The starting design is a 68-residue minibinder that lays two helices against its target, a response regulator receiver domain-containing protein from Ekhidna.

Target sequence: MGNPNKILLVDDDPIFLTLAELAIKKENETIEIYKAMNGEEAISFLKSQSVDVIFLDLNMPVMNGWEFLEALPEVENKGDHIYILTSSIDPSDQRKADENPLVTSMLEKPLDKAKITATLSS

Starting binder sequence: MTLEERELIEKIEDRKEMLRNLIFMKDEARKNLGSKKDIHYFKTLKITIKEYKNMIRELKRRLREARQ

Here is the predicted structure of the unmutated complex.
């Protein structure tokens, strides 16, 4: 797989989604960014559309990030990498992420140039 | 403590943590304002910080009302 060109942002905070999109596009304008406000929207999107990278918030209404990860194996288009984004990394969440084979790693919000470079353009 | 109170407290803490990170990012972005994209990003960070401060104020108001 070449460099990622399609990203799904899953987060219930529309202000975060706007900033994350701007930060990613600042580093690579050609990346297509899709947005979901909860796990259910993300699952529904993935049933018909593939992405290369998913940035996943844990604390969302309707279907939280962990519930999304439990539902994801039913979907063929899981993406190549899933990164959990959280406002602070807590040891129990880190352990759960380490134990989940679908999760590439956890990152602390917000998404900045260093994190984008490490996840997308290396 | 009610479920509503706990949810509001968690949201406030999440937003405060994000605000701290945003302020750090704004200060770093200020050091390198070479391109139109860099300037736009810096300005967006300042606006976002103001929006997060407003959100935290509103969440704290809702928490006070939930506690009555």
């Amino acid at each position: 797989m070449g460099n990622p060109n399609k990203i799904l942002l899953v987060d219930d905070d529309p202000i975060f989604l706007t900033l994350a999109e701007l930060a990613i596009k600042k580093e690579n304008e050609t990346i297509e960014i899709y947005k979901a406000m909860n796990g259910e929207e993300a699952i529904s999107f993935l049933k018909s559309q593939s992405v290369d990278v998913i940035f996943l918030d844990l604390n969302m209404p309707v279907m939280n990030g962990w519930e999304f990860l439990e539902a994801l194996p039913e979907v063929e288009n899981k993406g190549d990498h899933i990164y959990i984004l959280t406002s602070s990394i807590d040891p129990s969440d880190q352990r759960k992420a380490d134990e989940n084979p679908l999760v590439t790693s956890m990152l602390e919000k917000p998404l900045d140039k260093a994190k984008i470079t490490a996840t997308l353009s290396s | 403590m009610t479920l509503e109170e706990r949810e509001l407290i968690e949201k406030i803490e999440d937003r405060k943590e994000m605000l701290r990170n945003l302020i750090f990012m704004k200060d770093e972005a200020r050091k390198n304002l070479g391109s139109k994209k860099d300037i736009h990003y810096f300005k967006t960070l300042k606006i976002t910080i103001k929006e997060y401060k407003n959100m935290i104020r509103e969440l704290k108001r809702r928490l006070r009302e939930a506690r009555q």

All structures and outcomes here are computed: effects on binding are judged from predicted complexes, and none is measured.

On the binder's first helix, Asp14 and Glu17 meet the target's Ser87 loop, Arg15 forms a salt bridge with target Asp13, and Met18, Asn21 and Met25 lie along the target loop around Pro110. The second helix covers a largely hydrophobic target helix carrying Ile15, Leu19, Leu22 and Ala23. Binder Tyr41 rests there, while binder Lys37 and Asp38 pair with target Glu29 and Lys26. Every mutation is made in the binder, and each design is compared with the current lead, initially this one.

The first design has glutamate in place of Asp14, arginine in place of Met18, leucine in place of Met25 and isoleucine in place of Tyr41. It is less likely to bind, by the model. The original residues touched target Ser87, Phe16, Pro110 and Leu22, among others, but the variant has no reliable placement, so its contacts cannot explain the loss.

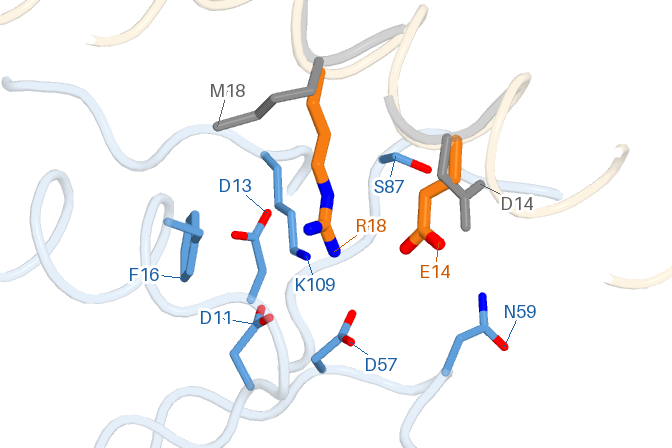
Arginine in place of Met18 and glutamate in place of Asp14, overlaid on the earlier pose near target Phe16, Ser87 and Lys109, with old side chains gray, new ones orange and target residues blue. The close-ups each come from a single predicted structure, whose polar contacts are dashed; the description keeps to bonds found in a majority of the models.

With phenylalanine in place of Met25, the modelled interface improves. The ring lies against target Pro110 and Asp112, as methionine did, and binder Leu22 now reaches Pro110 too. Aromatic rings often stack well on proline, which may explain the gain. This becomes the current lead.

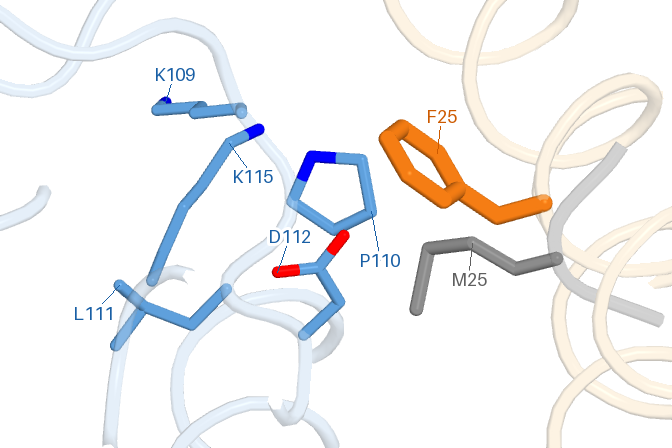
Phenylalanine in place of Met25, beside target Pro110 and Asp112.

Next come histidine in place of Glu17, leucine in place of Phe25, alanine in place of Thr44 and glycine in place of Thr48. Computed binding goes up sharply. Histidine keeps the contacts with target Ser87 and Ser88 while removing a negative charge near target Glu108, plausibly easing repulsion. Leucine still covers target Pro110, and the small residues at 44 and 48 only graze the target helix. The credit cannot be divided, and all four are carried forward.

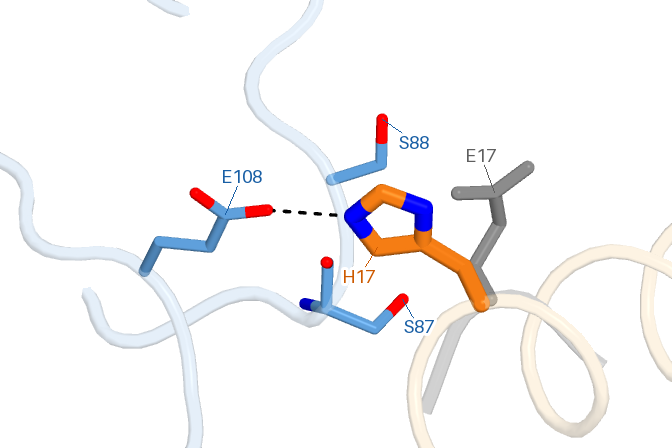
Histidine in place of Glu17, near target Ser87, Ser88 and Glu108.

Asparagine in place of Asp38, with serine in place of Ala44, brings a large predicted loss. The salt bridge to target Lys26 becomes a hydrogen bond, and the first helix loses some packing on target Pro110. Serine, like alanine, hardly meets the target, so the missing charge is the likelier cause.

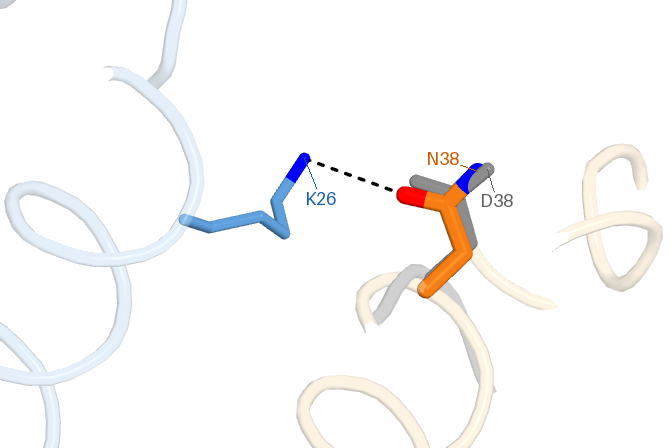
Asparagine in place of Asp38, facing target Lys26.

Valine in place of Leu22 and leucine in place of Lys37 are together expected to enhance affinity. Valine keeps target Leu19 but lets go of Pro110, and binder Met18 regains contact with target Phe16. Leucine gives up the salt bridge to target Glu29 yet still lies against Lys26 and Glu29, whose carbon stems can offer a nonpolar surface. Both mutations enter the current lead.

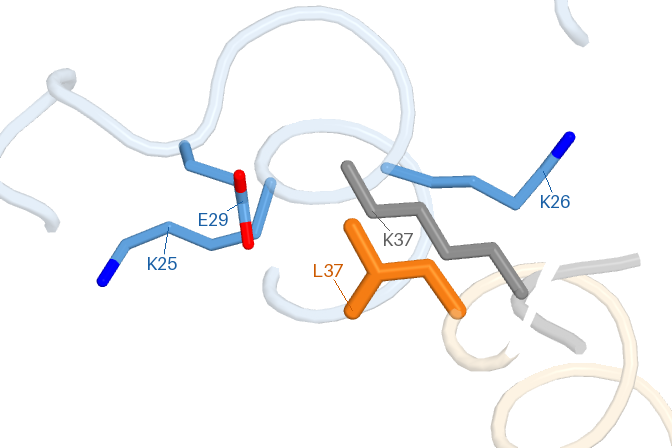
Leucine in place of Lys37, beside target Lys25, Lys26 and Glu29.

Glutamine in place of Asn21, with threonine in place of Leu25, leaves computed binding about level. Glutamine adds a hydrogen bond to the backbone of target Lys109, while the shorter threonine loses target Asp112 and only brushes Pro110. The effects may cancel, and neither mutation is kept.

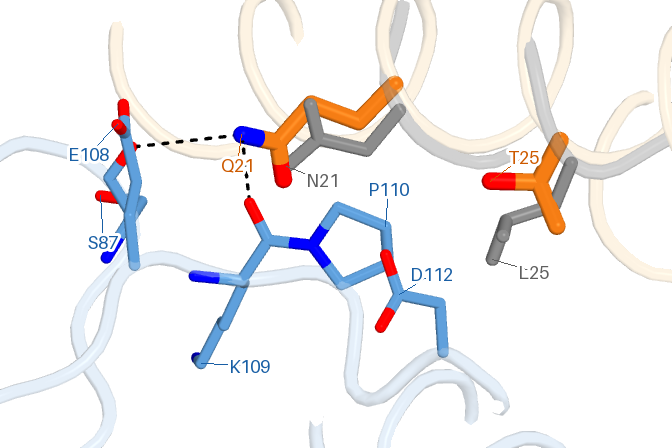
Glutamine in place of Asn21 and threonine in place of Leu25, along target Lys109, Pro110 and Asp112.

With arginine in place of Tyr41 and lysine in place of Met55, the modelled interface deteriorates badly. Tyrosine spanned target Leu22, Ala23 and Lys26, whereas arginine reaches only Leu22. Lysine loses methionine's hold on target Ile15. Both mutations bring charge to largely hydrophobic surfaces, probably a poor match.

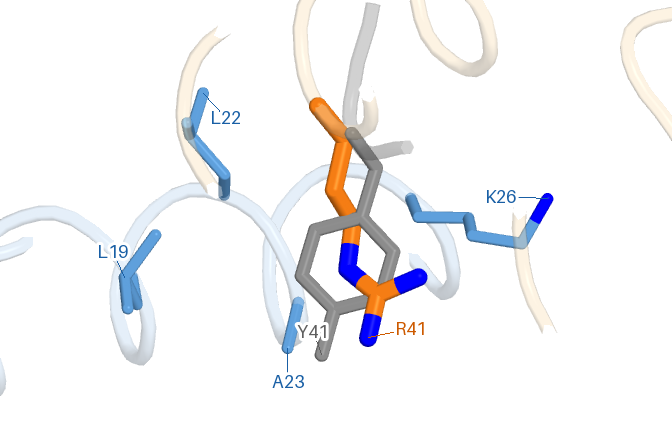
Arginine in place of Tyr41, over target Leu19, Leu22, Ala23 and Lys26.

A design with leucine in place of Val22 and phenylalanine in place of Tyr41 is much less likely to bind, by the model. Phenylalanine covers everything tyrosine did, and leucine regains target Pro110, but binder Met18 leaves target Phe16 and binder Arg15 loses its salt bridge to target Asp12. A shifted first helix or the missing hydroxyl could be responsible.

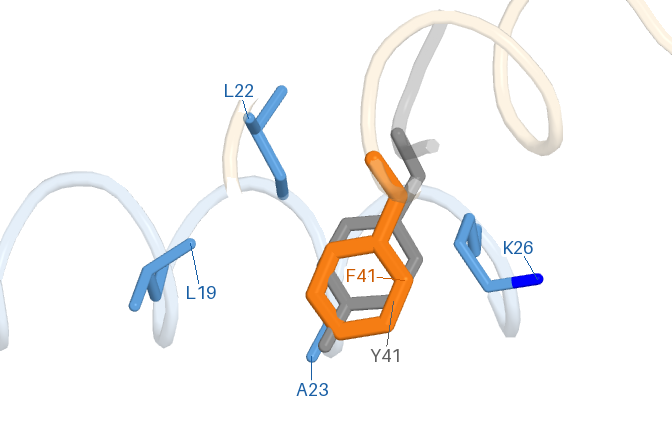
Phenylalanine in place of Tyr41, over target Leu19, Leu22, Ala23 and Lys26.

Threonine in place of Leu45 gives a predicted gain. Leucine sat against target Leu19, which threonine scarcely reaches. However, binder Tyr41 now meets that Leu19, binder Phe24 meets target Pro110, and binder Leu37 extends to target Lys25. The smaller side chain may let its neighbours settle closer. This design becomes the current lead.

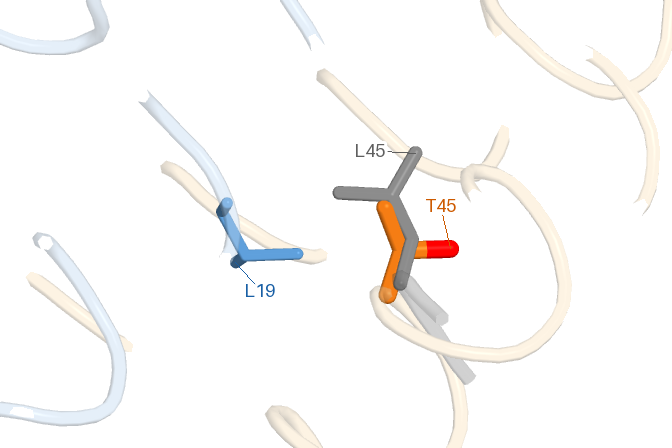
Threonine in place of Leu45, near target Leu19.

Tryptophan in place of Val22 sends computed binding steeply down. The large ring keeps target Leu19 and adds Phe16, but binder Met18 loses that same Phe16, binder Phe24 leaves target Pro110, and binder Arg15 breaks from target Asp13. As the sole mutation, it suggests that bulk here displaces the surrounding contacts.

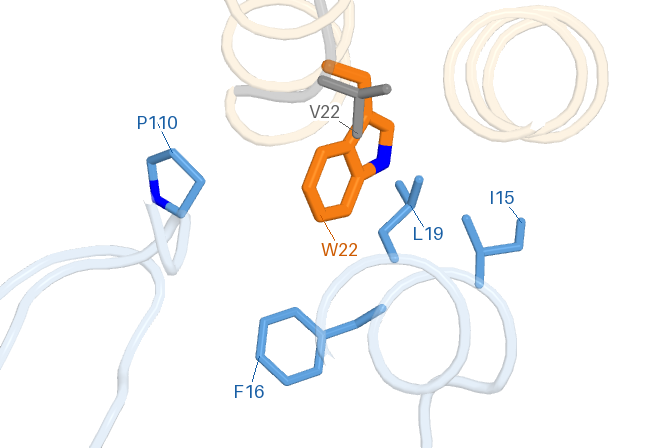
Tryptophan in place of Val22, among target Ile15, Phe16, Leu19 and Pro110.

Threonine in place of Val22, plus tryptophan in place of Tyr52, is expected to reduce affinity greatly. Threonine has valine's shape but is polar, and it makes only glancing contact with target Leu19. Tryptophan stays against target Asp13 and Ile15 without tyrosine's hydrogen bond to Asp13. Either change could account for the result.

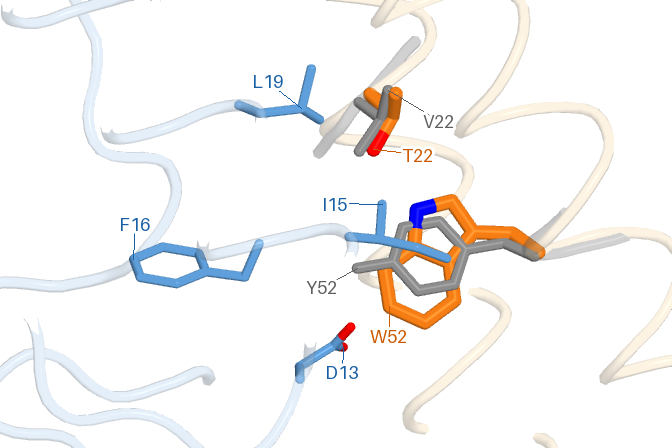
Tryptophan in place of Tyr52 and threonine in place of Val22, near target Asp13, Ile15 and Leu19.

With lysine in place of His17 and tryptophan in place of Tyr41, computed binding goes down. Lysine touches target Ser87 and Ser88 but lacks histidine's hydrogen bond to the Ser87 backbone. Tryptophan covers the same patch as tyrosine, though binder Leu37 loses target Lys25. The larger ring appears to add nothing.

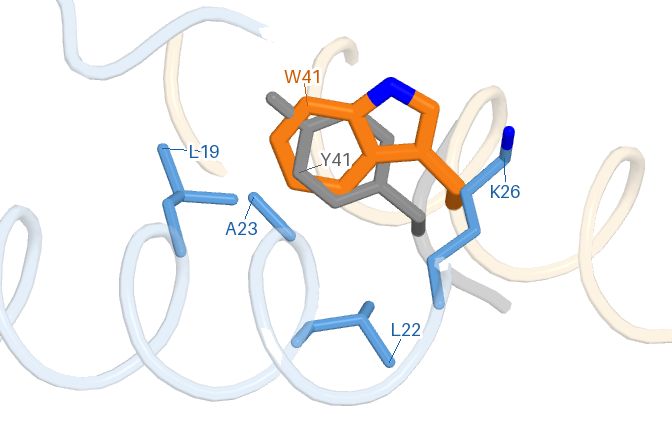
Tryptophan in place of Tyr41, over target Leu19, Leu22, Ala23 and Lys26.

Tyrosine in place of Val22 and aspartate in place of Ala44 produce a large predicted loss. The binder adopts a different pose, with tyrosine hydrogen bonding to target Asp13 and aspartate lying by target Pro14 and Ile15. Valine and alanine both faced target Leu19, so the original arrangement probably cannot accommodate the added bulk, the charge, or both.

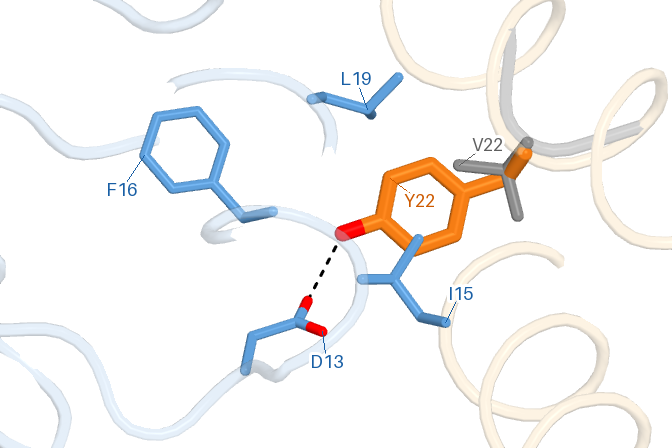
Tyrosine in place of Val22, near target Asp13, Ile15 and Leu19, with the old binder overlaid on the new pose.

Glutamine in place of Glu51 makes no appreciable difference to the modelled interface. Both side chains rest against target Ile15, so the charge seems unimportant here. The current lead stays.

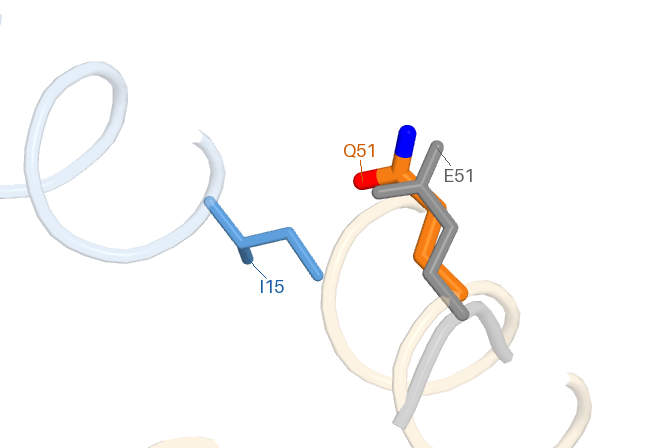
Glutamine in place of Glu51, beside target Ile15.

With isoleucine in place of Arg15, the design is about as likely to bind, by the model. The salt bridge to target Asp13 disappears, as does binder Asp14's hydrogen bond to target Ser87, and isoleucine finds no lasting partner. These polar links may contribute little, perhaps because water competes for them. Arginine is retained.

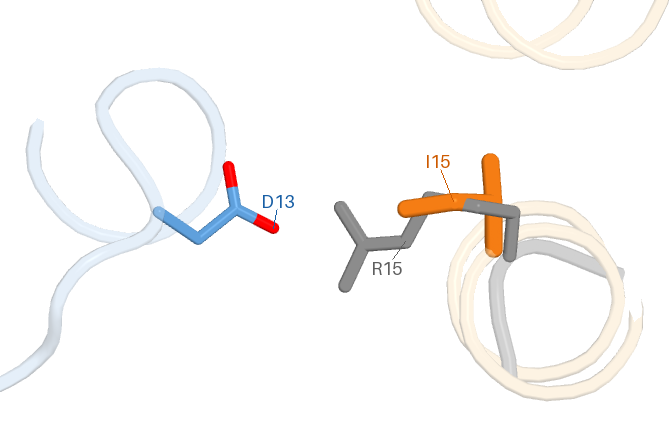
Isoleucine in place of Arg15, near target Asp13.

The following design has histidine in place of Met18, aspartate in place of Leu37, leucine in place of Tyr41 and isoleucine in place of Glu51. The modelled interface deteriorates severely. Histidine trades packing on target Phe16 and Lys109 for a hydrogen bond to Asp13. Aspartate keeps only target Lys26, leucine only Ala23, and isoleucine stays on Ile15. Lost nonpolar coverage on both helices is a likely explanation.

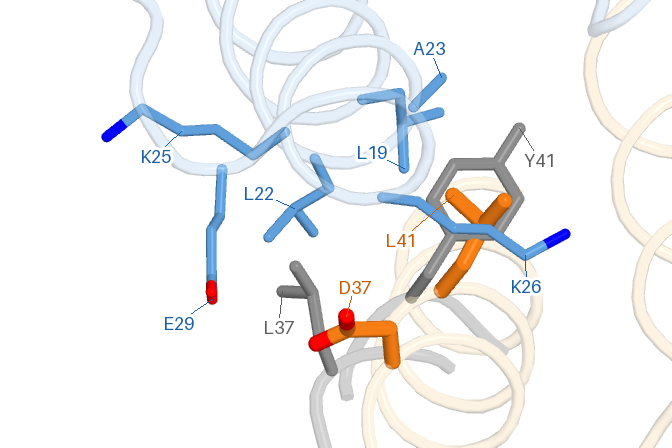
Leucine in place of Tyr41 and aspartate in place of Leu37, along target Leu22, Ala23, Lys26 and Glu29.

Asparagine in place of Asp14, isoleucine in place of Leu25, valine in place of Leu37 and aspartate in place of Glu51 are jointly expected to reduce affinity. Asparagine and aspartate preserve the contacts with target Ser87 and Ile15. Isoleucine, however, loses target Asp112, and valine loses target Lys25 and Glu29. These side chains, branched close to the backbone, may lack leucine's reach.

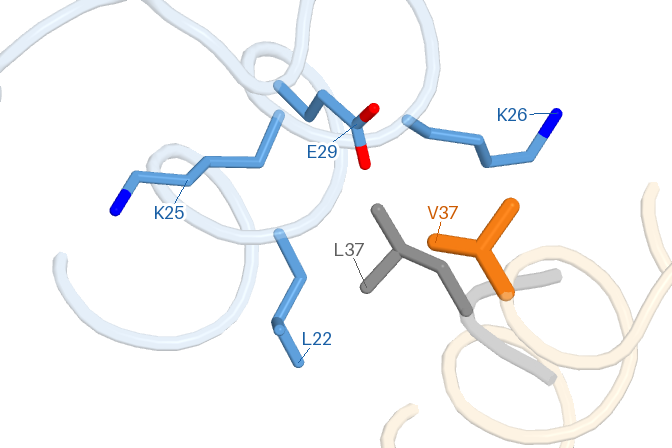
Valine in place of Leu37, near target Lys25, Lys26 and Glu29.

With glutamate in place of His17 and leucine in place of Val22, computed binding falls a long way. Glutamate loses the backbone hydrogen bond to target Ser87 and returns negative charge near target Glu108. Leucine keeps target Leu19, but binder Met18 again leaves target Phe16. Each reverses part of an earlier predicted gain, though their shares remain unknown.

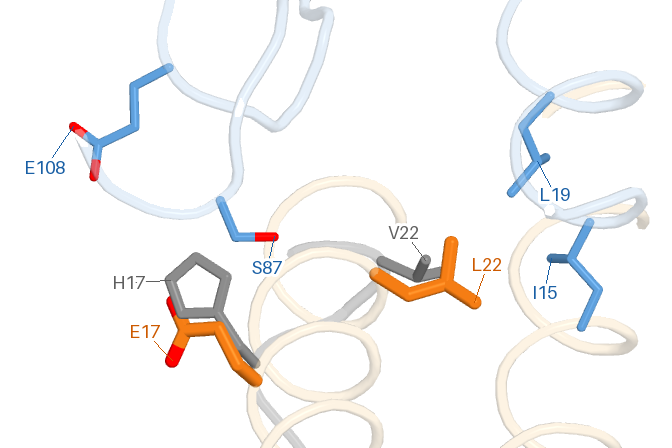
Glutamate in place of His17 and leucine in place of Val22, near target Leu19, Ser87 and Glu108.

Glutamate in place of Asp14, tyrosine in place of Arg15, isoleucine in place of Met18 and phenylalanine in place of Tyr41 add up to a heavy predicted loss. The hydrogen bond to target Ser87 and the salt bridge to Asp13 vanish, and isoleucine abandons target Phe16 and Lys109 for Ser87. Phenylalanine keeps tyrosine's contacts. Since those polar links were dispensable earlier, suspicion falls on Met18's lost packing or Tyr41's missing hydroxyl.

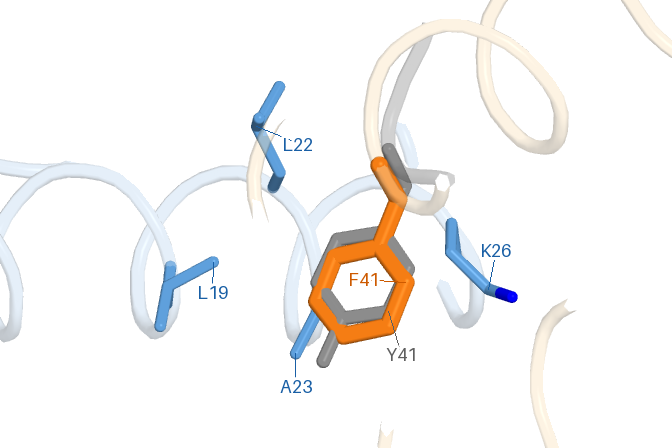
Phenylalanine in place of Tyr41, above target Leu19, Leu22, Ala23 and Lys26.

The best design overall is the one that introduced threonine in place of Leu45, and it also carries His17, Val22, Leu25, Leu37, Ala44 and Gly48. Its interface is confidently predicted, and it is far more likely to bind than the start, by the model.

Final binder sequence: MTLEERELIEKIEDRKHMLRNVIFLKDEARKNLGSKLDIHYFKATKIGIKEYKNMIRELKRRLREARQ

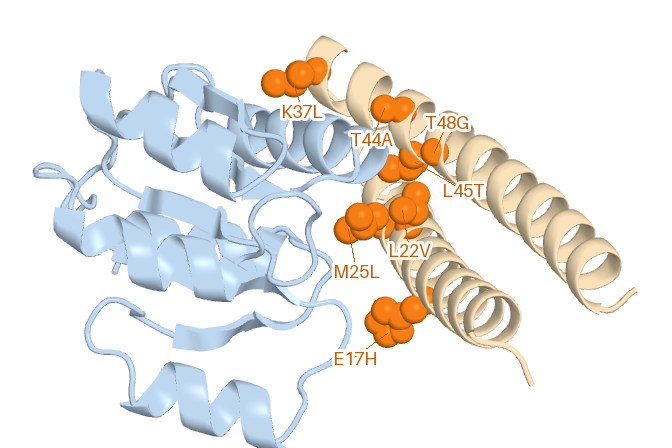
The final complex, with the target pale blue, the binder pale orange and side chains that differ from the start as orange spheres.

For this target, the predictions favor well-fitted nonpolar packing on both binder helices. On the first, they favor Met18 against target Phe16, a compact valine at 22 against target Leu19, and leucine or phenylalanine at 25 over target Pro110. On the second, they favor Tyr41 across the target helix, Leu37 along target Lys25, Lys26 and Glu29, and small residues at 44, 45 and 48.

The favored polar partners are binder His17 for target Ser87, Asp38 for target Lys26 and Tyr52 for target Asp13, while the charges at binder positions 15 and 51 appear optional. The predictions argue against bulk at 22, an acid at 17, charge facing the hydrophobic patch, and replacing Met18 or Tyr41. Most of these preferences are inferred from combined mutations; only phenylalanine at 25, threonine at 45, tryptophan at 22, glutamine at 51 and isoleucine at 15 were tested alone.